Student: The target is adenosylmethionine decarboxylase from Chloroflexota: MHLIIDGYGSNSEIMQDEDFIYQLLDSYPSRIGMAKISAPFVLRYTGSKIEEWGISGFIFIAESHISIHTFAERSYVNIDVFSCRDFDAEQATKYFKDKFQLTRLKNRLITRDWKTTDLAEANEVPQLHLV

The starting nanobody, numbered sequentially along its chain, is: EVQLLESGGGEVQPGGSLRLSCAASGFTVSDYSMHWYRQAPGKQREWVSTIYPDGDIDYASSVKGRFTISRDNAKNTLYLQMSSLRAEDTAVYYCAKYGPDSSGDEYEFYWGQGTLVTVKP

The predicted pose of the binder on its target:
């Protein structure tokens, strides 16, 4: 399952807080029953345009990864929860909505189940060979 | 319907303490993410702290270790215990509820009126 969240919130301070993003990535995998296989990796990006400034965070889990990218000047965050195992996408969306105080969001759920689509009838859904 | 009434603001010397209260009505505080925000003169409203329905707590880095958020579910009241106050903590402090609106379709903030905290230089 691959849950993609694009959200907008009023709290730019959280979106600039490296430690908040680190602690979020460090604590979340256990809430969805998934094992961390690395420490979170978190970077602050400060390029030439202030609207591109933000924090990028990533963590490996046994089943794949979770990523968070913030853009504080745009009041915007994107979040990927990517796993070979099923998880509660509705609960995941609610969790990140609350943590980032999002007032608007758009999510998409992409499944990786080969049994859901016969290869002969597939609409060219990418075949992922991840853990 | 939803009402939030802050109290406990006032003047204090640097290094002093204050306890802010937010009496809530029209909803149960333990069912929603509850927040403290503050707004200094001429500045944007900034986040201070959150308590979640499950009891998890987050703080802004500027107040961590000095401020403590809590709630009393029997009194339906949110608190902010402030200690080691500094001049930069001078602001109007707001209590906020975050959660689904009455339709349940969208998430929004409901704000109190605010209480003024002044830390004298």
């Amino acid at each position: 399952m691959h849950l993609i969240i694009d959200g907008y919130g009023s709290n730019s301070e959280i979106m600039q807080d490296e430690d908040f993003i680190y602690q979020l990535l460090d604590s979340y995998p256990s809430r969805i029953g998934m094992a961390k296989i690395s420490a979170p990796f978190v970077l602050r990006y400060t390029g030439s345009k202030i609207e591109e400034w933000g924090i990028s965070g990533f963590i490996f889990i046994a089943e794949s990864h979770i990523s968070i990218h913030t853009f504080a000047e745009r009041s915007y965050v994107n979040i990927d929860v990517f796993s070979c195992r099923d998880f509660d996408a509705e609960q995941a969306t609610k969790y990140f909505k609350d943590k980032f105080q999002l007032t608007r969001l758009k999510n998409r759920l992409i499944t990786r189940d080969w049994k859901t689509t016969d290869l002969a009838e597939a609409n060219e859904v990418p075949q992922l060979h991840l853990v | 319907e939803v009402q939030l009434l802050e109290s406990g603001g006032g003047e204090v010397q640097p290094g002093g303490s204050l306890r802010l209260s937010c009496a809530a009505s029209g909803f149960t505080v333990s069912d929603y993410s509850m927040h403290w925000y503050r707004q200094a003169p001429g500045k944007q409203r900034e986040w201070v702290s959150t308590i979640y329905p499950d009891g998890d707590i987050d703080y802004a880095s500027s107040v961590k270790g000095r401020f403590t958020i809590s709630r009393d579910n029997a009194k339906n009241t949110l608190y902010l215990q402030m200690s080691s106050l500094r001049a930069e903590d001078t602001a109007v402090y707001y209590c906020a509820k975050y959660g689904p609106d009455s339709s349940g379709d969208e998430y929004e903030f409901y704000w109190g009126q605010g209480t003024l905290v002044t830390v004298k230089p």

Tutor: All structures and binding effects here are computed from models, rather than measured.

Student: What happens with Y52E/Y107V in the binder?

Tutor: Y52 in CDR2 rests against target D98 and K99, and Y107 in CDR3 against target K97. Predicted binding is reduced, and the model cannot place this design reliably. Losing aromatic surface may be the cost, though the two replacements cannot be judged separately. The starting design remains the parent, the one we build on.

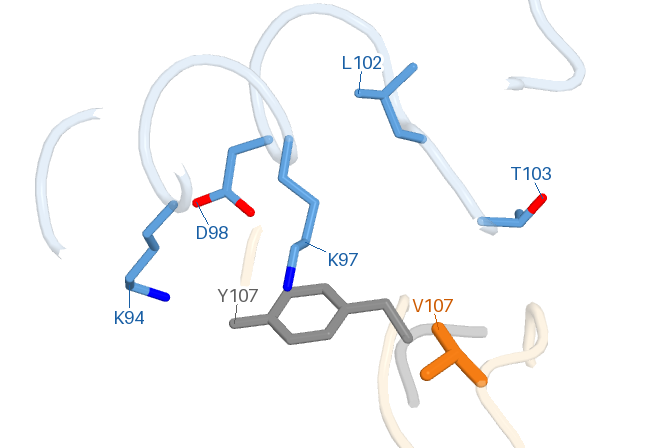
Binder Y107V is overlaid near target K94, K97 and D98, with the old side chain gray, the new one orange and target residues blue. The close-ups each come from a single predicted structure, whose polar contacts are dashed; the discussion ignores those that don't recur across predictions.

Student: And Y107A/F109S?

Tutor: Y107 touches target K97, while F109, also in CDR3, meets target Q101 and T103. The predicted effect is negative. No dependable pose emerges, but small side chains plausibly fail to cover the surface that the rings reach.

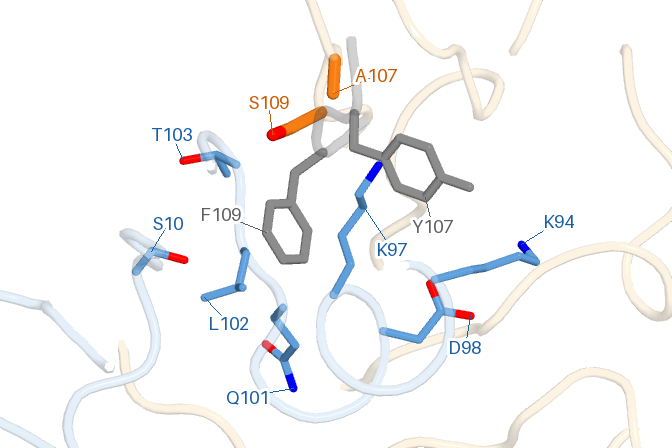
Binder Y107A/F109S is overlaid near target K97, Q101 and T103.

Student: What does reversing a charge with D58R do?

Tutor: D58 in CDR2 lies against target F20 and forms a salt bridge with target K99. Predicted binding is greatly improved, and this design becomes the parent. R58 keeps the F20 contact and forms salt bridges with target D17 and D19. Arginine probably suits this spot because its long stem can lie along the ring while its positive tip reaches the acids.

Elsewhere, binder S33 gains a hydrogen bond to target D98. Binder W47 trades target I14 for E13, binder Y52 trades target D98 for F20, and binder E46 is no longer close to the like charge of target E13.

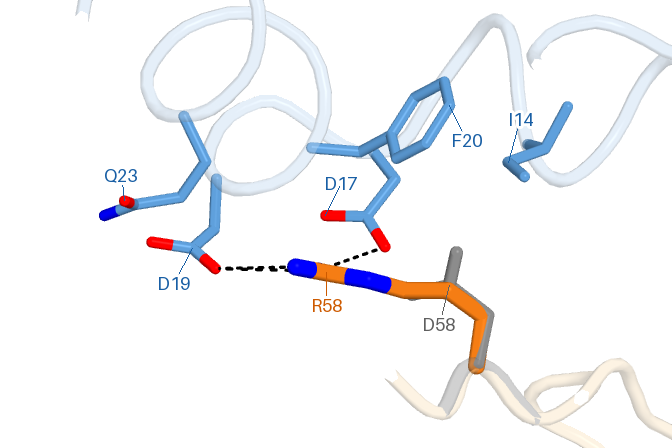
Binder D58R is overlaid near target D17, D19 and F20.

Student: With R58 in place, how does G104S fare?

Tutor: G104 in CDR3 has no consistent contact with the target. Predicted binding is essentially unchanged. Serine finds no lasting partner either, which probably explains the indifference, and the parent keeps glycine.

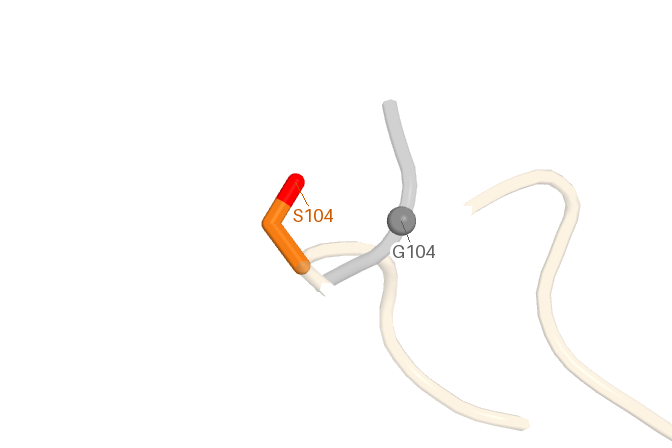
Binder G104S is shown with no target residue close enough to draw.

Student: What about Y52W/R58N?

Tutor: In this parent, Y52 touches target F20 and K99 and hydrogen-bonds to the K99 backbone, while R58 engages target D17, D19 and F20. The design is far inferior by the score, and its placement is uncertain. Asparagine cannot form salt bridges, and tryptophan may fit poorly where tyrosine sits; either could contribute.

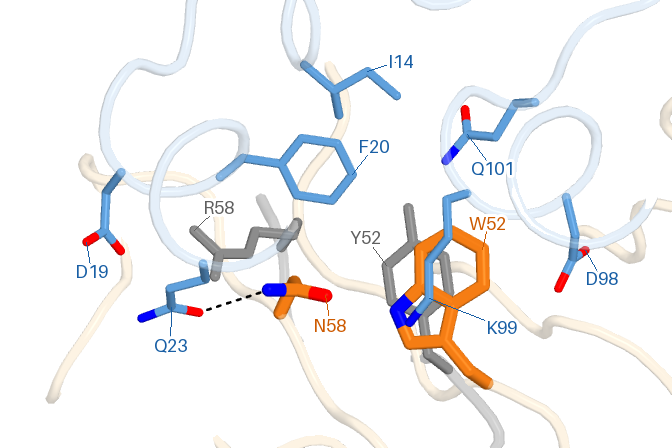
Binder Y52W/R58N is shown with target D19, F20 and K99.

Student: How about H35Y, in CDR1?

Tutor: H35 sits against target Q101. The replacement is expected to reduce affinity sharply. There is no trustworthy pose to inspect, but the larger tyrosine may crowd the space around that glutamine.

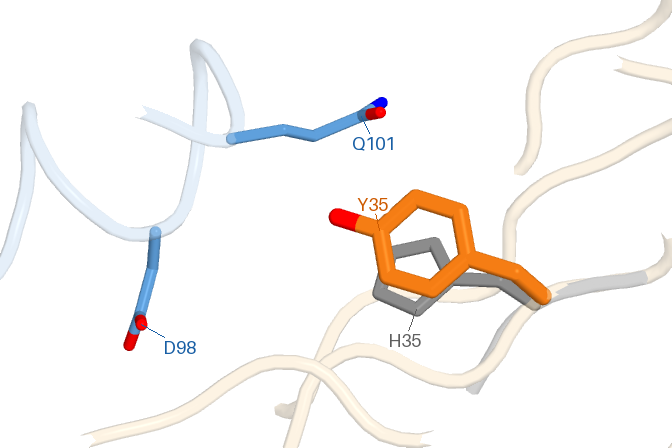
Binder H35Y appears beside target D98 and Q101.

Student: What follows from R58D/F109D?

Tutor: R58 pairs with target D17 and D19 beside F20, and F109 now touches only target T103. The predicted effect is strongly negative, with no settled binding geometry. Returning to aspartate undoes the favorable arginine replacement, which could suffice to explain the loss, so the share due to F109D is unknown.

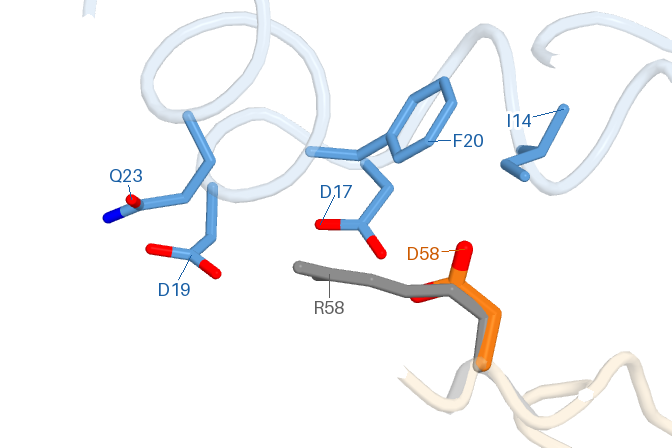
Binder R58D is overlaid near target D17, D19 and F20.

Student: And Y52T/F109L?

Tutor: Y52 contacts target F20 and K99, including the K99 backbone, and F109 contacts target T103. Predicted binding is greatly reduced. The new contacts cannot be assigned, but both replacements remove a ring, and threonine is probably too short to reach the same backbone partner.

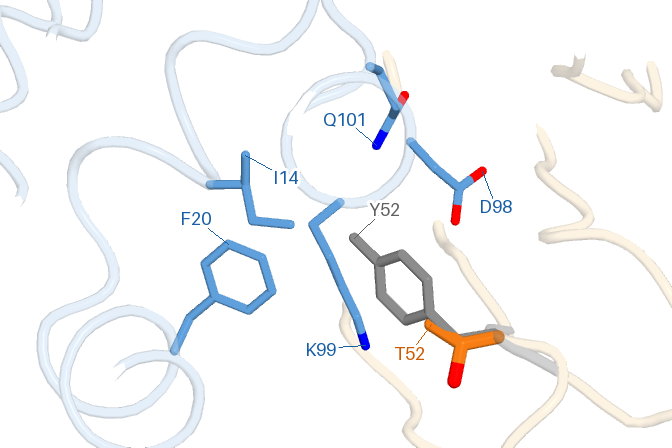
Binder Y52T is overlaid near target F20, D98 and K99.

Student: What if both new residues are aromatic, as in Y52F/R58Y?

Tutor: Y52 supplies the hydrogen bond to target K99, and R58 the salt bridges to target D17 and D19; both touch target F20. This pair is predicted to impair binding severely, and the pose is unresolved. Rings alone seem insufficient when the hydroxyl at 52 and the charge at 58 go together.

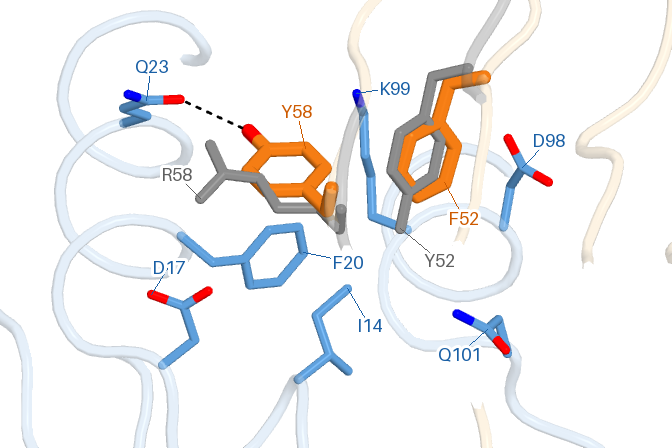
Binder Y52F/R58Y is shown with target D17, F20 and K99.

Student: What does F109M do on its own?

Tutor: F109 leans on target T103. The design is far inferior to the parent by the score. Methionine makes no persistent target contact, suggesting that a flexible hydrophobic chain cannot stand in for the ring. That small lost contact does not fully explain so large an effect.

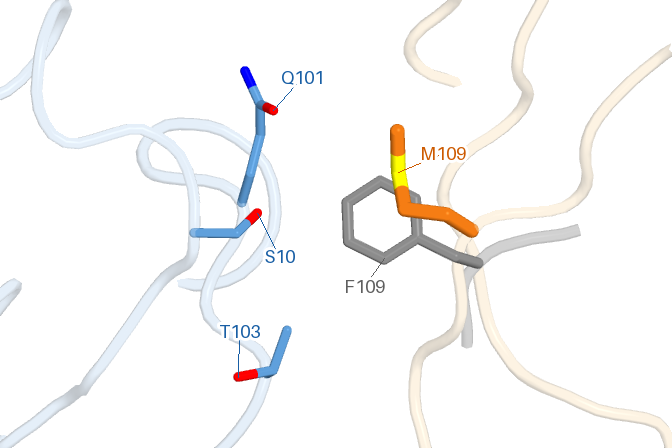
Binder F109M appears with target S10, Q101 and T103.

Student: How does S33R/Y98N compare?

Tutor: Binder S33 in CDR1 hydrogen-bonds to target D98. Binder Y98 in CDR3 touches target K97, D98 and Q101 and hydrogen-bonds to the backbone of target L102. Predicted binding is much reduced, and no reliable arrangement is found. Arginine might be too bulky at 33 despite the nearby acid, but this design cannot separate that from the loss of tyrosine.

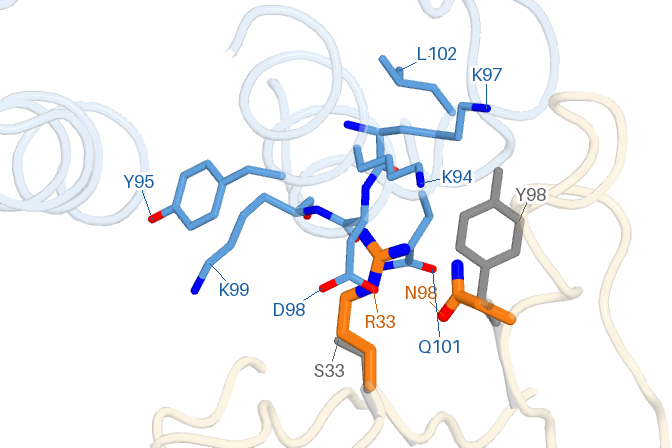
Binder S33R/Y98N is overlaid near target K97, D98, Q101 and L102.

Student: And S33H alone?

Tutor: This replaces just the serine that bonds to target D98. The predicted effect is strongly negative. Although the binder's placement is unclear, both designs altering 33 fit the idea that this position needs a small hydrogen-bonding side chain.

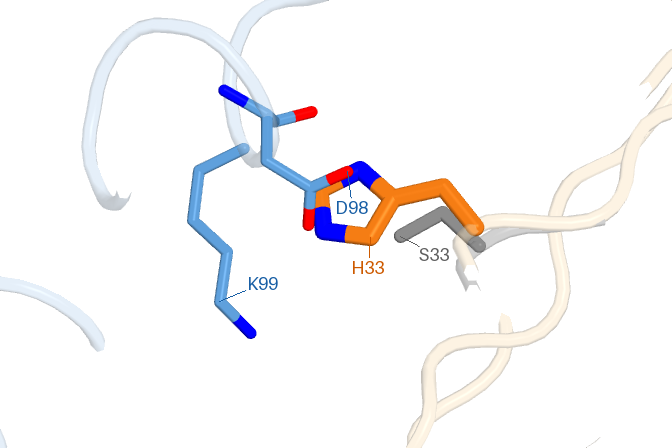
Binder S33H is overlaid near target D98 and K99.

Student: What about Y52E by itself?

Tutor: Y52 lies against target F20 and K99 and bonds to the K99 backbone. Glutamate is expected to reduce affinity greatly, and the model offers no dependable contacts for it. A possible attraction to the lysine apparently cannot make up for tyrosine's ring and hydrogen-bond donor.

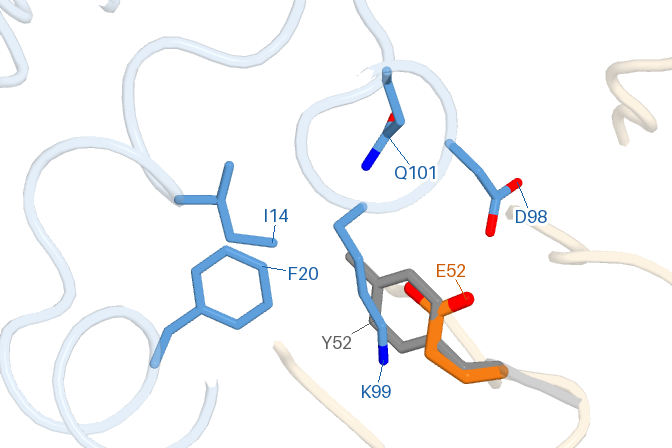
Binder Y52E is overlaid near target F20, D98 and K99.

Student: What happens with S103D/F109D in CDR3?

Tutor: Binder S103 has no regular target partner, whereas F109 touches target T103. Predicted binding is sharply reduced, leaving the pose in doubt. Given the methionine result, losing F109 is a plausible cause, though S103D may contribute.

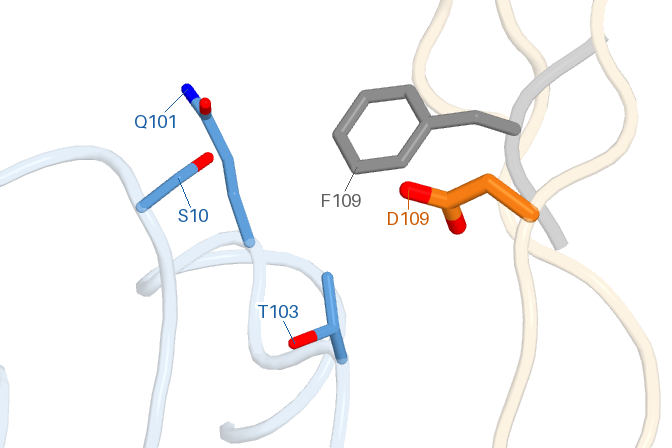
Binder F109D is shown with target S10, Q101 and T103.

Student: How does D54T turn out?

Tutor: In the parent, D54 in CDR2 forms a salt bridge with target K99. The replacement is predicted to impair binding substantially. The complex cannot be modelled with confidence, but neutral threonine cannot keep that charge pair, which suggests the bridge matters.

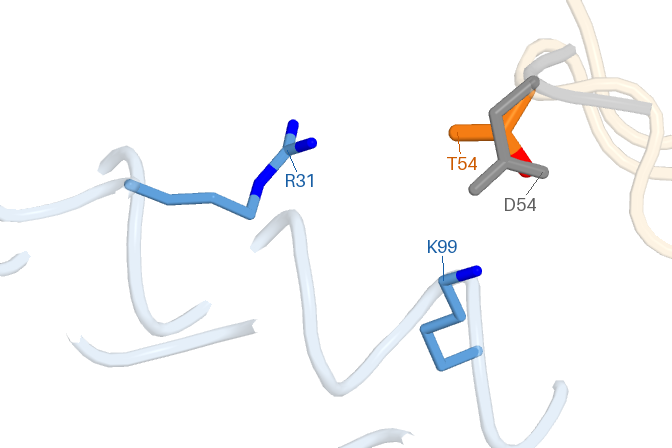
Binder D54T is overlaid near target R31 and K99.

Student: And D56L/Y107E?

Tutor: D56 in CDR2 only grazes target F20, while Y107 lies along target K94, K97 and D98. By the score, this design is far inferior, and it has no clear pose. Glutamate might complement the lysines, yet it removes the ring and could repel target D98. An effect of D56L cannot be excluded.

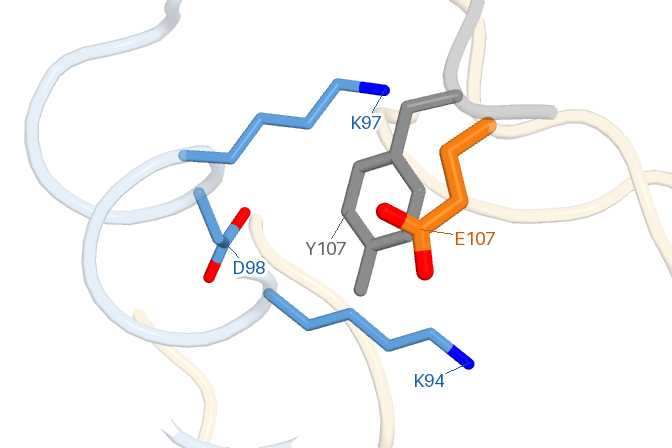
Binder Y107E appears beside target K94, K97 and D98.

Student: What does R58F do?

Tutor: R58 bridges to target D17 and D19 and touches target F20. Predicted binding is reduced. F58 keeps the F20 contact and adds target Q23, while binder W47 picks up target I14 and binder F109 picks up target S10. The added packing probably repays only part of what the salt bridges provide, so arginine stays.

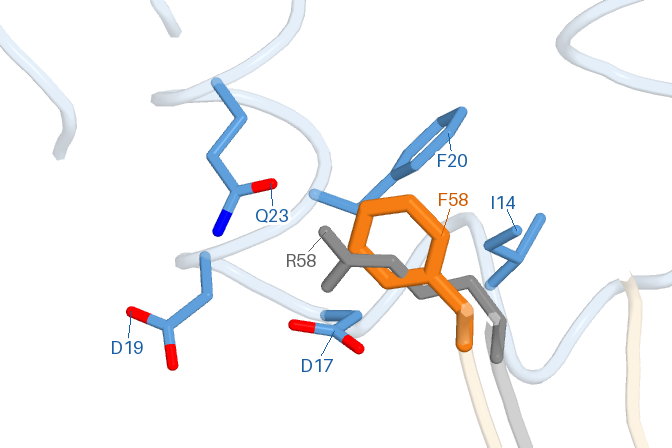
Binder R58F is shown with target D17, D19, F20 and Q23.

Student: What about Y98S/D101G?

Tutor: Binder Y98 touches target K97, D98 and Q101 and bonds to the target L102 backbone; binder D101 has no stable target contact. The pair is expected to enhance affinity, and both replacements are carried forward. The pose shifts, and binder S98 hydrogen-bonds to target D98, while G101 still lacks a steady partner. Binder Y107 gains a hydrogen bond to target D98 and loses its contact with K94, and binder W47 gains target I14.

The smaller serine may let the loop settle around the target's aspartate, and glycine may help it bend, but neither replacement can take the credit alone.

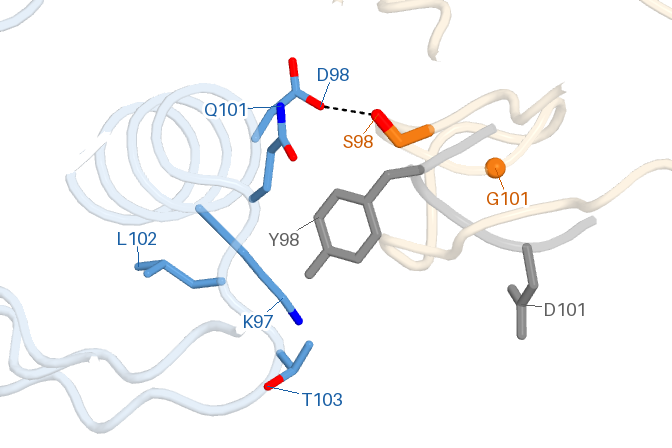
Binder Y98S/D101G is shown with target K97, D98, Q101 and L102.

Student: Which design is best overall?

Tutor: The one carrying D58R/Y98S/D101G, whose predicted binding is greatly improved over the start and whose interface is modelled with confidence: EVQLLESGGGEVQPGGSLRLSCAASGFTVSDYSMHWYRQAPGKQREWVSTIYPDGDIRYASSVKGRFTISRDNAKNTLYLQMSSLRAEDTAVYYCAKSGPGSSGDEYEFYWGQGTLVTVKP

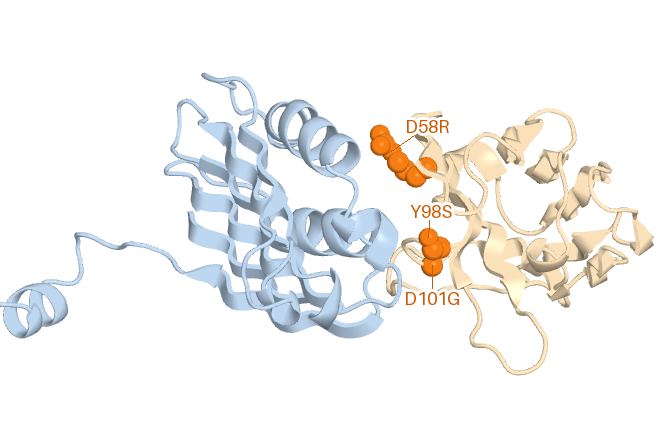
The whole final complex shows the target in pale blue and the binder in pale orange, with side chains that differ from the start as orange spheres.

Student: So what does this target want from a binder?

Tutor: The predictions favor charges matched to their local partners in CDR2: arginine at 58 for target D17 and D19, and aspartate at 54 for target K99. They also favor tyrosine at 52, which combines packing against target F20 and K99 with a hydrogen bond to the target backbone.

Around target D98, the favored arrangement is hydrogen bonding from binder S33, S98 and Y107, although the evidence at 98 and 107, as for glycine at 101, comes only from paired replacements. Target Q101 is held by binder H35, Y37 and T50. The framework takes part through W47 against target N11, E13 and I14, and S61 bonding to target E13, though no design varies those positions. Phenylalanine at binder 109 looks worth keeping, even without a steady contact in the final model.

The predictions argue against enlarging binder 33 or 35, removing the charge at 54 or 58, or exchanging the rings at 52, 109 and probably 107 for small or acidic side chains, even where a target lysine lies nearby.